Researcher: The target is a BLUF domain protein from Spirosoma pollinicola: MAHCIVYFSTSVRLFDQEDILNILQQSHQHNAQAGITGILLYMHGHIIQVVEGEQQAVVALFKRIEMDPRHKNVACVLNQSIAERLFAQWRMGYETLTTQQFGQIRTMIDVDQRLEIPAEENEPAILKTLKAFYKINHQG

The starting nanobody, numbered sequentially, is: QVQLVESGGGLVQAGGSLRLSCAASGFTVRTNDMYWYRQAPGKEREWVAAIKGKDGKPEYADSVKGRFTISRDNAKNTVYLQMNSLKPEDTAVYYCYVYHDDMYWGQGTQVTVSA

The predicted pose of the binder on its target:
Amino acid sequence: MAHCIVYFSTSVRLFDQEDILNILQQSHQHNAQAGITGILLYMHGHIIQVVEGEQQAVVALFKRIEMDPRHKNVACVLNQSIAERLFAQWRMGYETLTTQQFGQIRTMIDVDQRLEIPAEENEPAILKTLKAFYKINHQG
Amino acid sequence: QVQLVESGGGLVQAGGSLRLSCAASGFTVRTNDMYWYRQAPGKEREWVAAIKGKDGKPEYADSVKGRFTISRDNAKNTVYLQMNSLKPEDTAVYYCYVYHDDMYWGQGTQVTVSA
């Protein structure tokens, strides 16, 4: 069992690849000690991040994320237990999204908000989308 | 320990100029990205400018481009914000910020631009 938070935010400036890698390097030290895994997705100022781990650690990390002034308009779209981690091998993976991929993820948030999903049988559409995106980008 | 101390704020007429300073200790400005933010009454804190540690390249919010200049003096370990053509909407508390193993803010300096 793990706890999962998915959030969207907007960066205060447009980050290039070096900016993102520096931010990830800064977070890797804290994430490793707290047992946090996940992925950060970025497209032209739009941030989507999945953080997974022990509940208290994930909640504490999210409070720090909300305080980070390098982004704004932080919107939590998922905050729940999950049966197993989706990104267990990544202390924080990174992917750049296309406009189409970002739109697909945004659409799945709307689906989750409109559909009442049976608790035991279905995972949220956003998690299905992120698993599919991760599998496509990491097919060997 | 990391500390940031802003100075140089004050009252100025619209169209005037001010230069803010952010004196840093406990880390080197030359190797760290440095940021200026501001917070107007009743509004959220907003980004104003940044200077990259690696190459000193400046970057600005659209609202201040062409009027504000961020710079640094590595020998004094200090970052500056030159504010020209000031407008009443620039009235705010201005904060210096760095991430250096954690998030650090200065205590801020008040800038008031009268009509």
């Amino acid at each position: 069992m793990a706890h999962c938070i998915v959030y969207f935010s907007t960066s205060v400036r447009l980050f290039d690849q070096e900016d993102i890698l520096n931010i990830l390097q800064q977070s890797h030290q804290h994430n490793a000690q707290a047992g946090i895994t996940g992925i950060l997705l970025y497209m032209h100022g739009h941030i989507i991040q999945v953080v997974e781990g022990e509940q208290q650690a994930v909640v504490a990390l999210f409070k720090r994320i909300e305080m980070d002034p390098r982004h704004k308009n932080v919107a939590c779209v998922l905050n729940q237990s999950i049966a197993e981690r989706l990104f267990a091998q990544w202390r924080m993976g990174y992917e750049t999204l296309t406009t189409q991929q970002f739109g697909q993820i945004r659409t799945m948030i709307d689906v989750d908000q409109r559909l009442e999903i049976p608790a035991e049988e279905n995972e949220p559409a956003i998690l299905k989308t992120l698993k599919a995106f991760y599998k496509i980008n990491h097919q060997g | 320990q990391v500390q940031l101390v802003e100075s140089g704020g004050g009252l100025v007429q619209a169209g005037g100029s001010l230069r803010l300073s952010c004196a840093a200790s406990g880390f080197t400005v030359r190797t760290n990205d440095m940021y200026w933010y501001r917070q107007a009454p009743g509004k959220e804190r907003e980004w104003v400018a940044a200077i990259k540690g690696k190459d000193g390249k400046p970057e600005y919010a659209d609202s201040v481009k062409g009027r504000f200049t961020i710079s640094r003096d590595n020998a004094k370990n200090t970052v500056y914000l030159q504010m020209n053509s000031l407008k009443p909407e620039d009235t705010a508390v201005y904060y210096c910020y760095v991430y250096h193993d954690d998030m650090y803010w200065g205590q801020g300096t008040q800038v008031t631009v009268s009509a």

Modeller: All structures and effects on binding here are a prediction model's presumably reasonable guesses, not measurements.

Researcher: What does D101N do in the binder's CDR3?

Modeller: It ranks about the same, so the starting design remains the parent. Asp101 only grazes target His30, and the neutral asparagine has no stable contact, so there seems little to gain or lose.

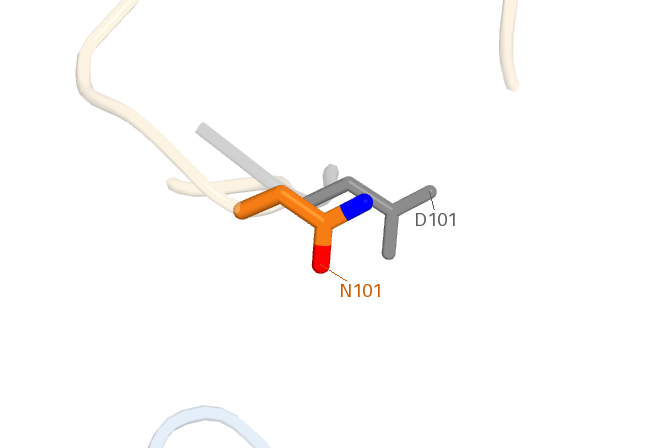
The D101N site, with no target residue close enough to draw; close-ups show the old side chain in gray, the new in orange and target residues in blue. Each close-up shows one of several predicted models, with close polar atoms joined by dashes; the text follows the consensus of the predictions, so the two can differ.

Researcher: And Y99E, in the same loop?

Modeller: That is predicted to impair binding and is dropped. Tyr99 rests against target Gln26 and Arg70, whereas the glutamate mutant cannot be placed reliably. Trading a ring for a negative charge may be unfavorable, but there are no dependable new contacts to show why.

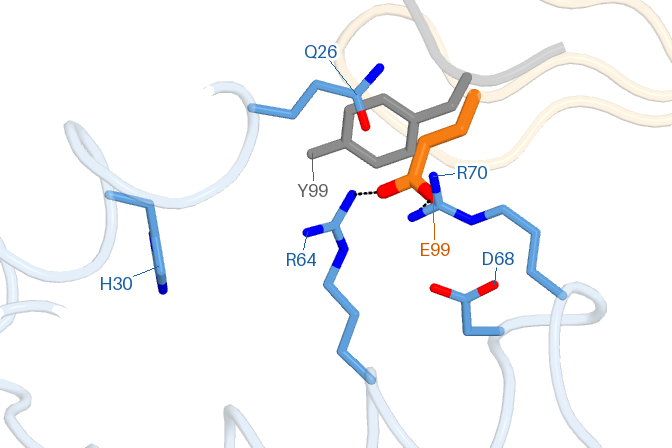
Y99E with target Gln26, His30, Arg64, Asp68 and Arg70.

Researcher: What about K52R in CDR2?

Modeller: This mutant ranks better and becomes the parent. Arginine keeps the lysine's salt bridges to target Asp16 and Asp19, and its broader charged group may suit that pair, despite the target's positive Arg13 nearby. Binder Tyr35 also gains packing against Arg13, and binder Lys54 a salt bridge to Asp16.

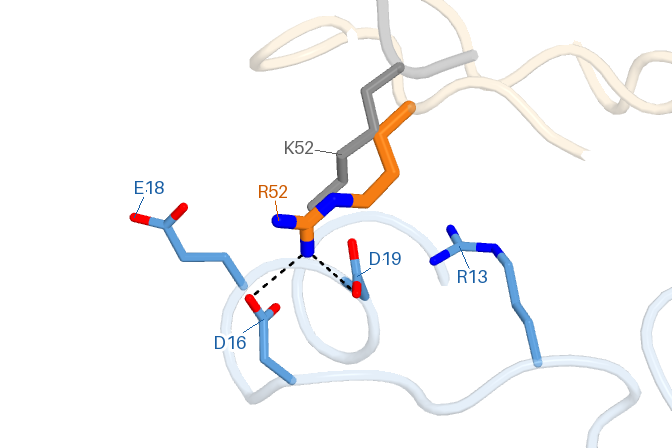
K52R beside target Arg13, Asp16, Glu18 and Asp19.

Researcher: How does D102F fare in CDR3?

Modeller: The predicted effect is negative, so Asp102 stays. Its salt bridge to target Arg64 disappears, and phenylalanine finds no lasting contact in return. The contacts that binder Tyr35 and Lys54 have just gained go too.

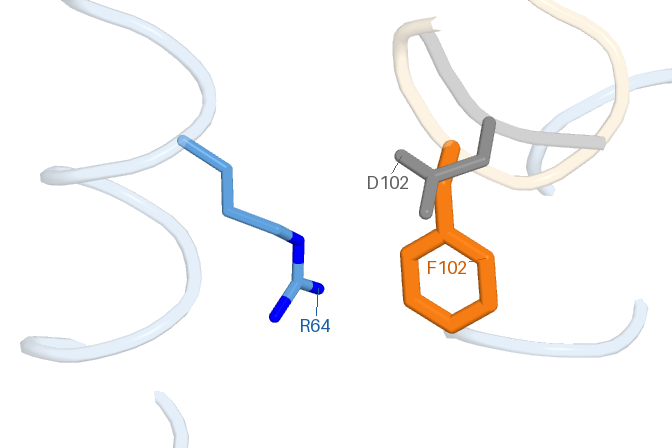
D102F with target Arg64.

Researcher: And M103P next door?

Modeller: It is less likely to bind, by the model, and is discarded. Met103 lies against target Met67 and Asp68, while proline holds on to neither. It probably lacks the reach, and may also constrain the CDR3 backbone.

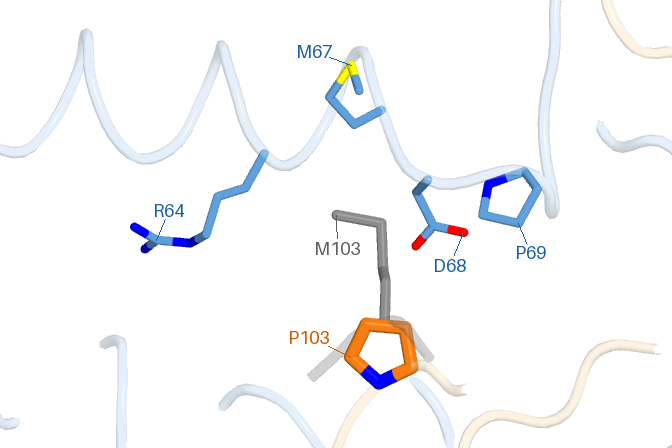
M103P with target Arg64, Met67, Asp68 and Pro69.

Researcher: What happens with Y97W, also in CDR3?

Modeller: The change is expected to enhance affinity and joins K52R in the parent. Both rings sit against target Pro69 and Arg70, but the larger tryptophan may cover that loop more fully. Binder Tyr99 also gains a hydrogen bond to the backbone of target Gln26.

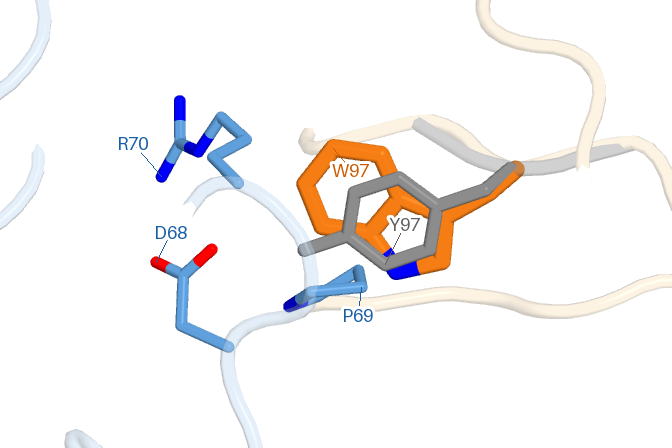
Y97W beside target Asp68, Pro69 and Arg70.

Researcher: What does D33Y do in CDR1?

Modeller: Predicted binding is essentially unchanged, and Asp33 stays. The aspartate pairs with target Arg13 but sits near the negative Asp19. Tyrosine instead hydrogen-bonds to Asp19 and leans on it and target Asn22. Meanwhile, binder Tyr35 and Glu59 lose their polar links to Arg13, so gains and losses may cancel.

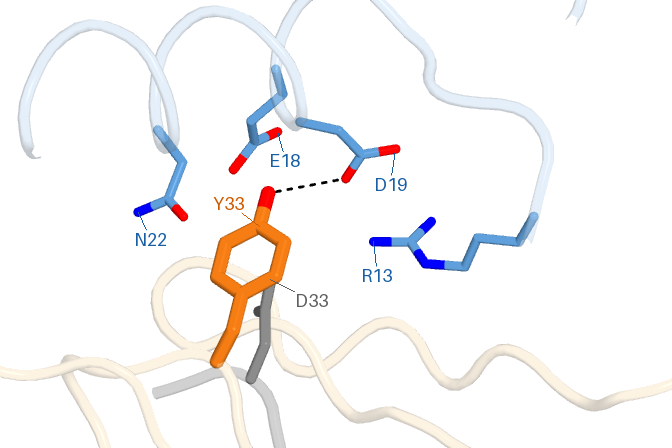
D33Y with target Arg13, Glu18, Asp19 and Asn22.

Researcher: Back in CDR3, what about Y99S?

Modeller: It ranks level with the parent and is not kept. Tyrosine's packing and hydrogen bond with target Gln26 give way to a backbone hydrogen bond with the same residue. The ring appears dispensable.

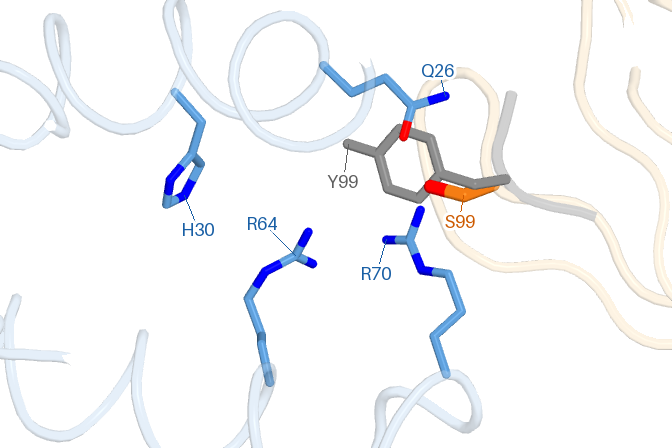
Y99S with target Gln26, His30, Arg64 and Arg70.

Researcher: And Y99H?

Modeller: The predicted effect is neutral, leaving the parent as it is. Histidine, like tyrosine, offers a polar ring that both touches and hydrogen-bonds to target Gln26, which may make them interchangeable.

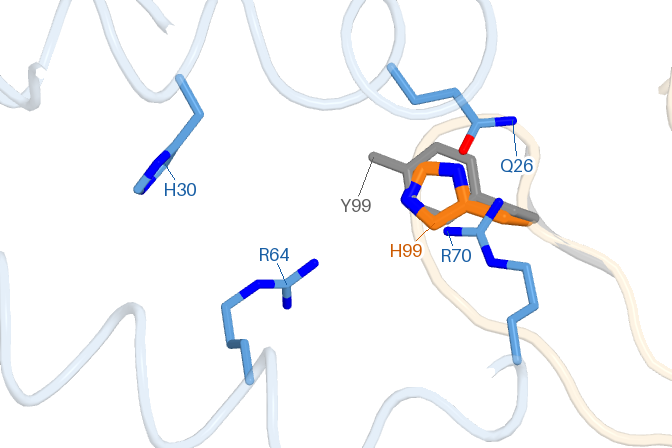
Y99H beside target Gln26, His30, Arg64 and Arg70.

Researcher: How does D55G fare in CDR2?

Modeller: No real shift in affinity is expected, so Asp55 remains. Neither aspartate nor glycine engages the target consistently, which probably explains the indifference.

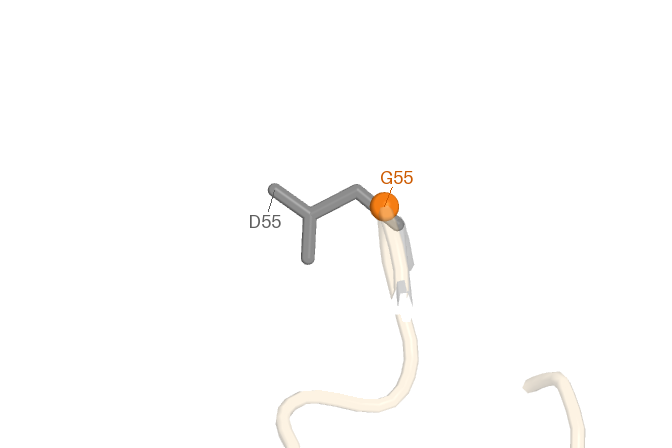
The D55G site, with no target residue near enough to be shown.

Researcher: What does D101N do on the current parent?

Modeller: It again ranks about the same and is left out. This time the aspartate has no stable partner and the asparagine brushes target His30, suggesting a position on the fringe of the interface.

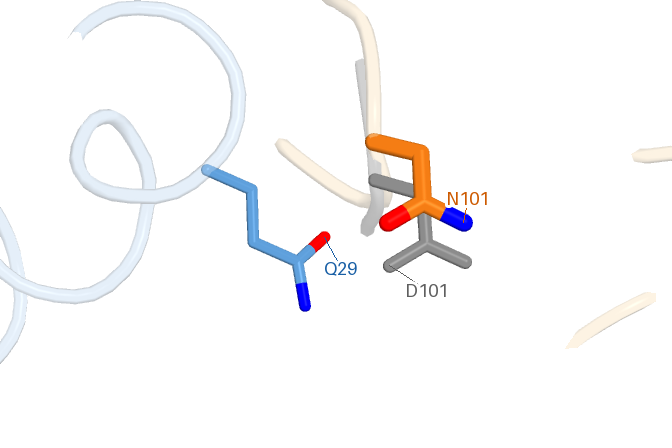
D101N with target Gln29.

Researcher: What about Y35H in CDR1?

Modeller: This mutant ranks worse and is set aside. Tyr35 hydrogen-bonds to target Arg13 and lies against both Arg13 and Arg70. Histidine only skims Arg13, so the smaller ring seems unable to span the two arginines.

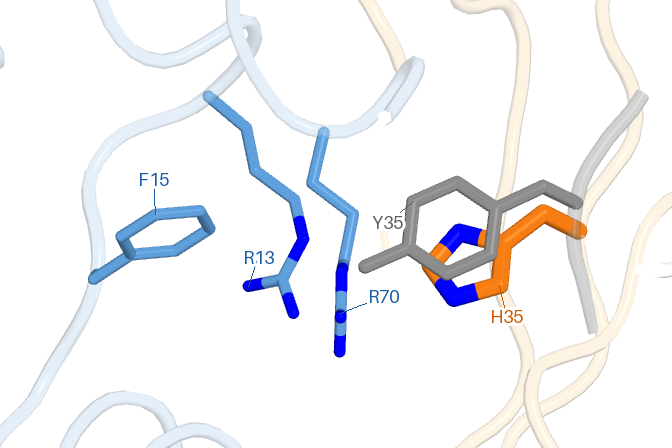
Y35H with target Arg13, Phe15 and Arg70.

Researcher: And Y99K in CDR3?

Modeller: By the model, it is about as likely to bind as the parent, which stands. Lysine gives up tyrosine's contacts with target Gln26 and settles against Arg70. With serine, histidine and lysine tolerated, glutamate's problem may be its negative charge, although that mutant has a different parent.

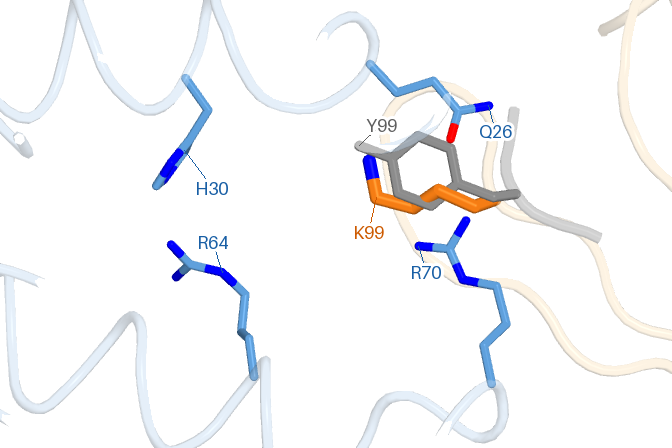
Y99K with target Gln26, His30, Arg64 and Arg70.

Researcher: What happens with Y35M?

Modeller: It is expected to reduce affinity, so Tyr35 stays. Methionine keeps contact with target Arg70 but loses both the packing and the hydrogen bond with Arg13. Like histidine, it reaches only one of the arginines.

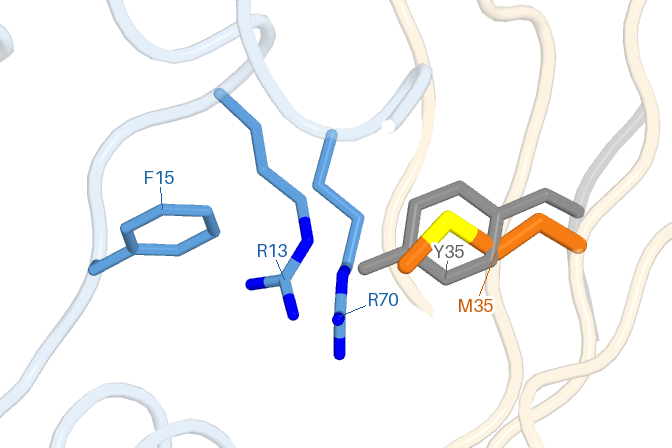
Y35M beside target Arg13, Phe15 and Arg70.

Researcher: How does A50D fare in CDR2?

Modeller: It is predicted to improve binding and is carried forward. Alanine hardly reaches target Arg13, whereas aspartate forms a salt bridge with it, the likely source of the gain. Binder Tyr35 loses its hydrogen bond to Arg13, and binder Glu59 its salt bridge. Elsewhere, binder Arg52 now meets target Glu18, binder Lys57 pairs with target Asp16, and binder Asp33 is no longer close to the target's negative Asp19.

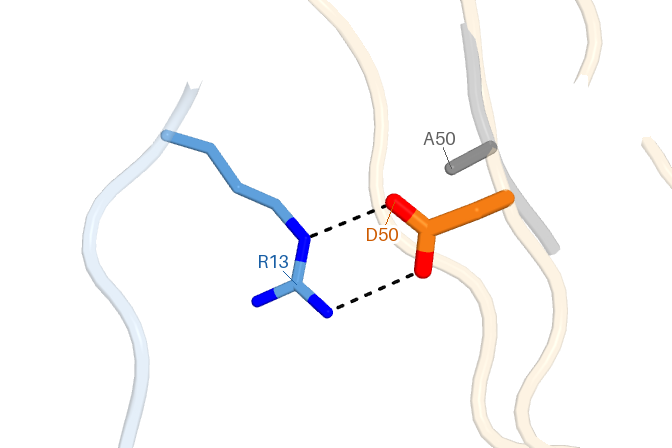
A50D with target Arg13.

Researcher: What about W97D in CDR3?

Modeller: The mutant ranks far worse, and Trp97 is retained. Aspartate still touches target Pro69 but loses Arg70, and the binder shifts on the target. Binder Tyr35 and Tyr37 find new contacts, but Trp47 leaves target Arg13, and Arg52 loses target Asp16 and Glu18. A broad ring here may hold the whole interface in position.

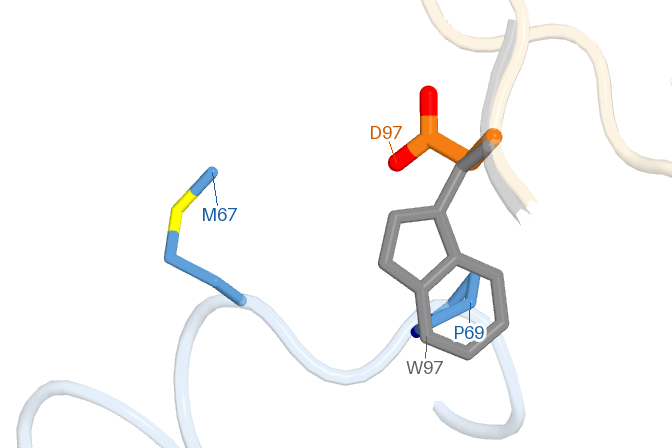
W97D with target Met67 and Pro69, the old binder laid onto the new pose.

Researcher: And D102W, in the same loop?

Modeller: Predicted binding holds about steady, and the change is not adopted. Tryptophan replaces the salt bridge to target Arg64 with packing, while binder Tyr99 gains a hydrogen bond to that arginine. This may supply the compensation that phenylalanine lacks, though their parents differ.

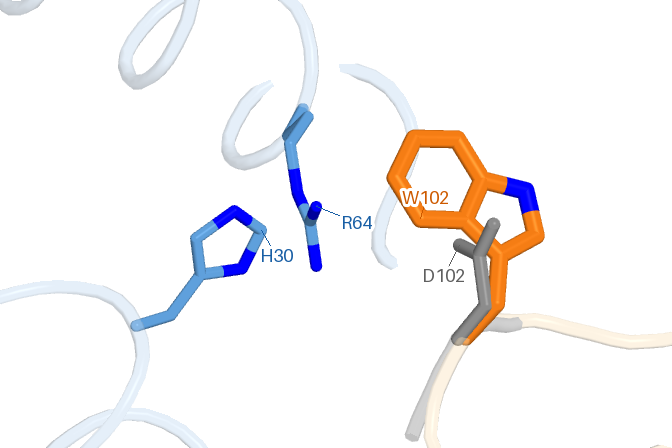
D102W with target His30 and Arg64.

Researcher: Which design is best overall?

Modeller: The one carrying K52R, Y97W and A50D, which ranks far better than the start and has a confidently predicted interface: QVQLVESGGGLVQAGGSLRLSCAASGFTVRTNDMYWYRQAPGKEREWVADIRGKDGKPEYADSVKGRFTISRDNAKNTVYLQMNSLKPEDTAVYYCWVYHDDMYWGQGTQVTVSA

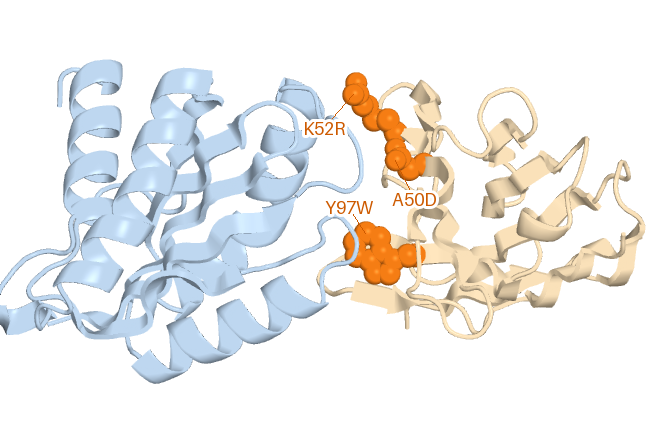
The whole final complex, with the target pale blue, the binder pale orange and side chains that differ from the start as orange spheres.

Researcher: So what does this target want from a binder?

Modeller: The predictions favor matched charges in CDR2: aspartate at 50 for target Arg13, and arginine at 52 for the acidic patch of Asp16, Glu18 and Asp19, supported by binder Lys54 and Lys57.

They also favor a large aromatic at binder position 97, preferably tryptophan, over target Pro69 and Arg70, with tyrosine at 35 against Arg70 and methionine at 103 against target Met67 and Asp68. Binder position 102 does best when it engages target Arg64, through either aspartate or tryptophan. In the binder's framework, Tyr37 and Trp105 meet Pro69, and Trp47 meets target Val12 and Arg13, though no mutant tests them.

Binder positions 33, 55, 99 and 101 allow some variation without predicted gain. The predictions argue against histidine or methionine at 35, glutamate at 99, phenylalanine at 102, proline at 103 and, above all, aspartate in place of the ring at 97.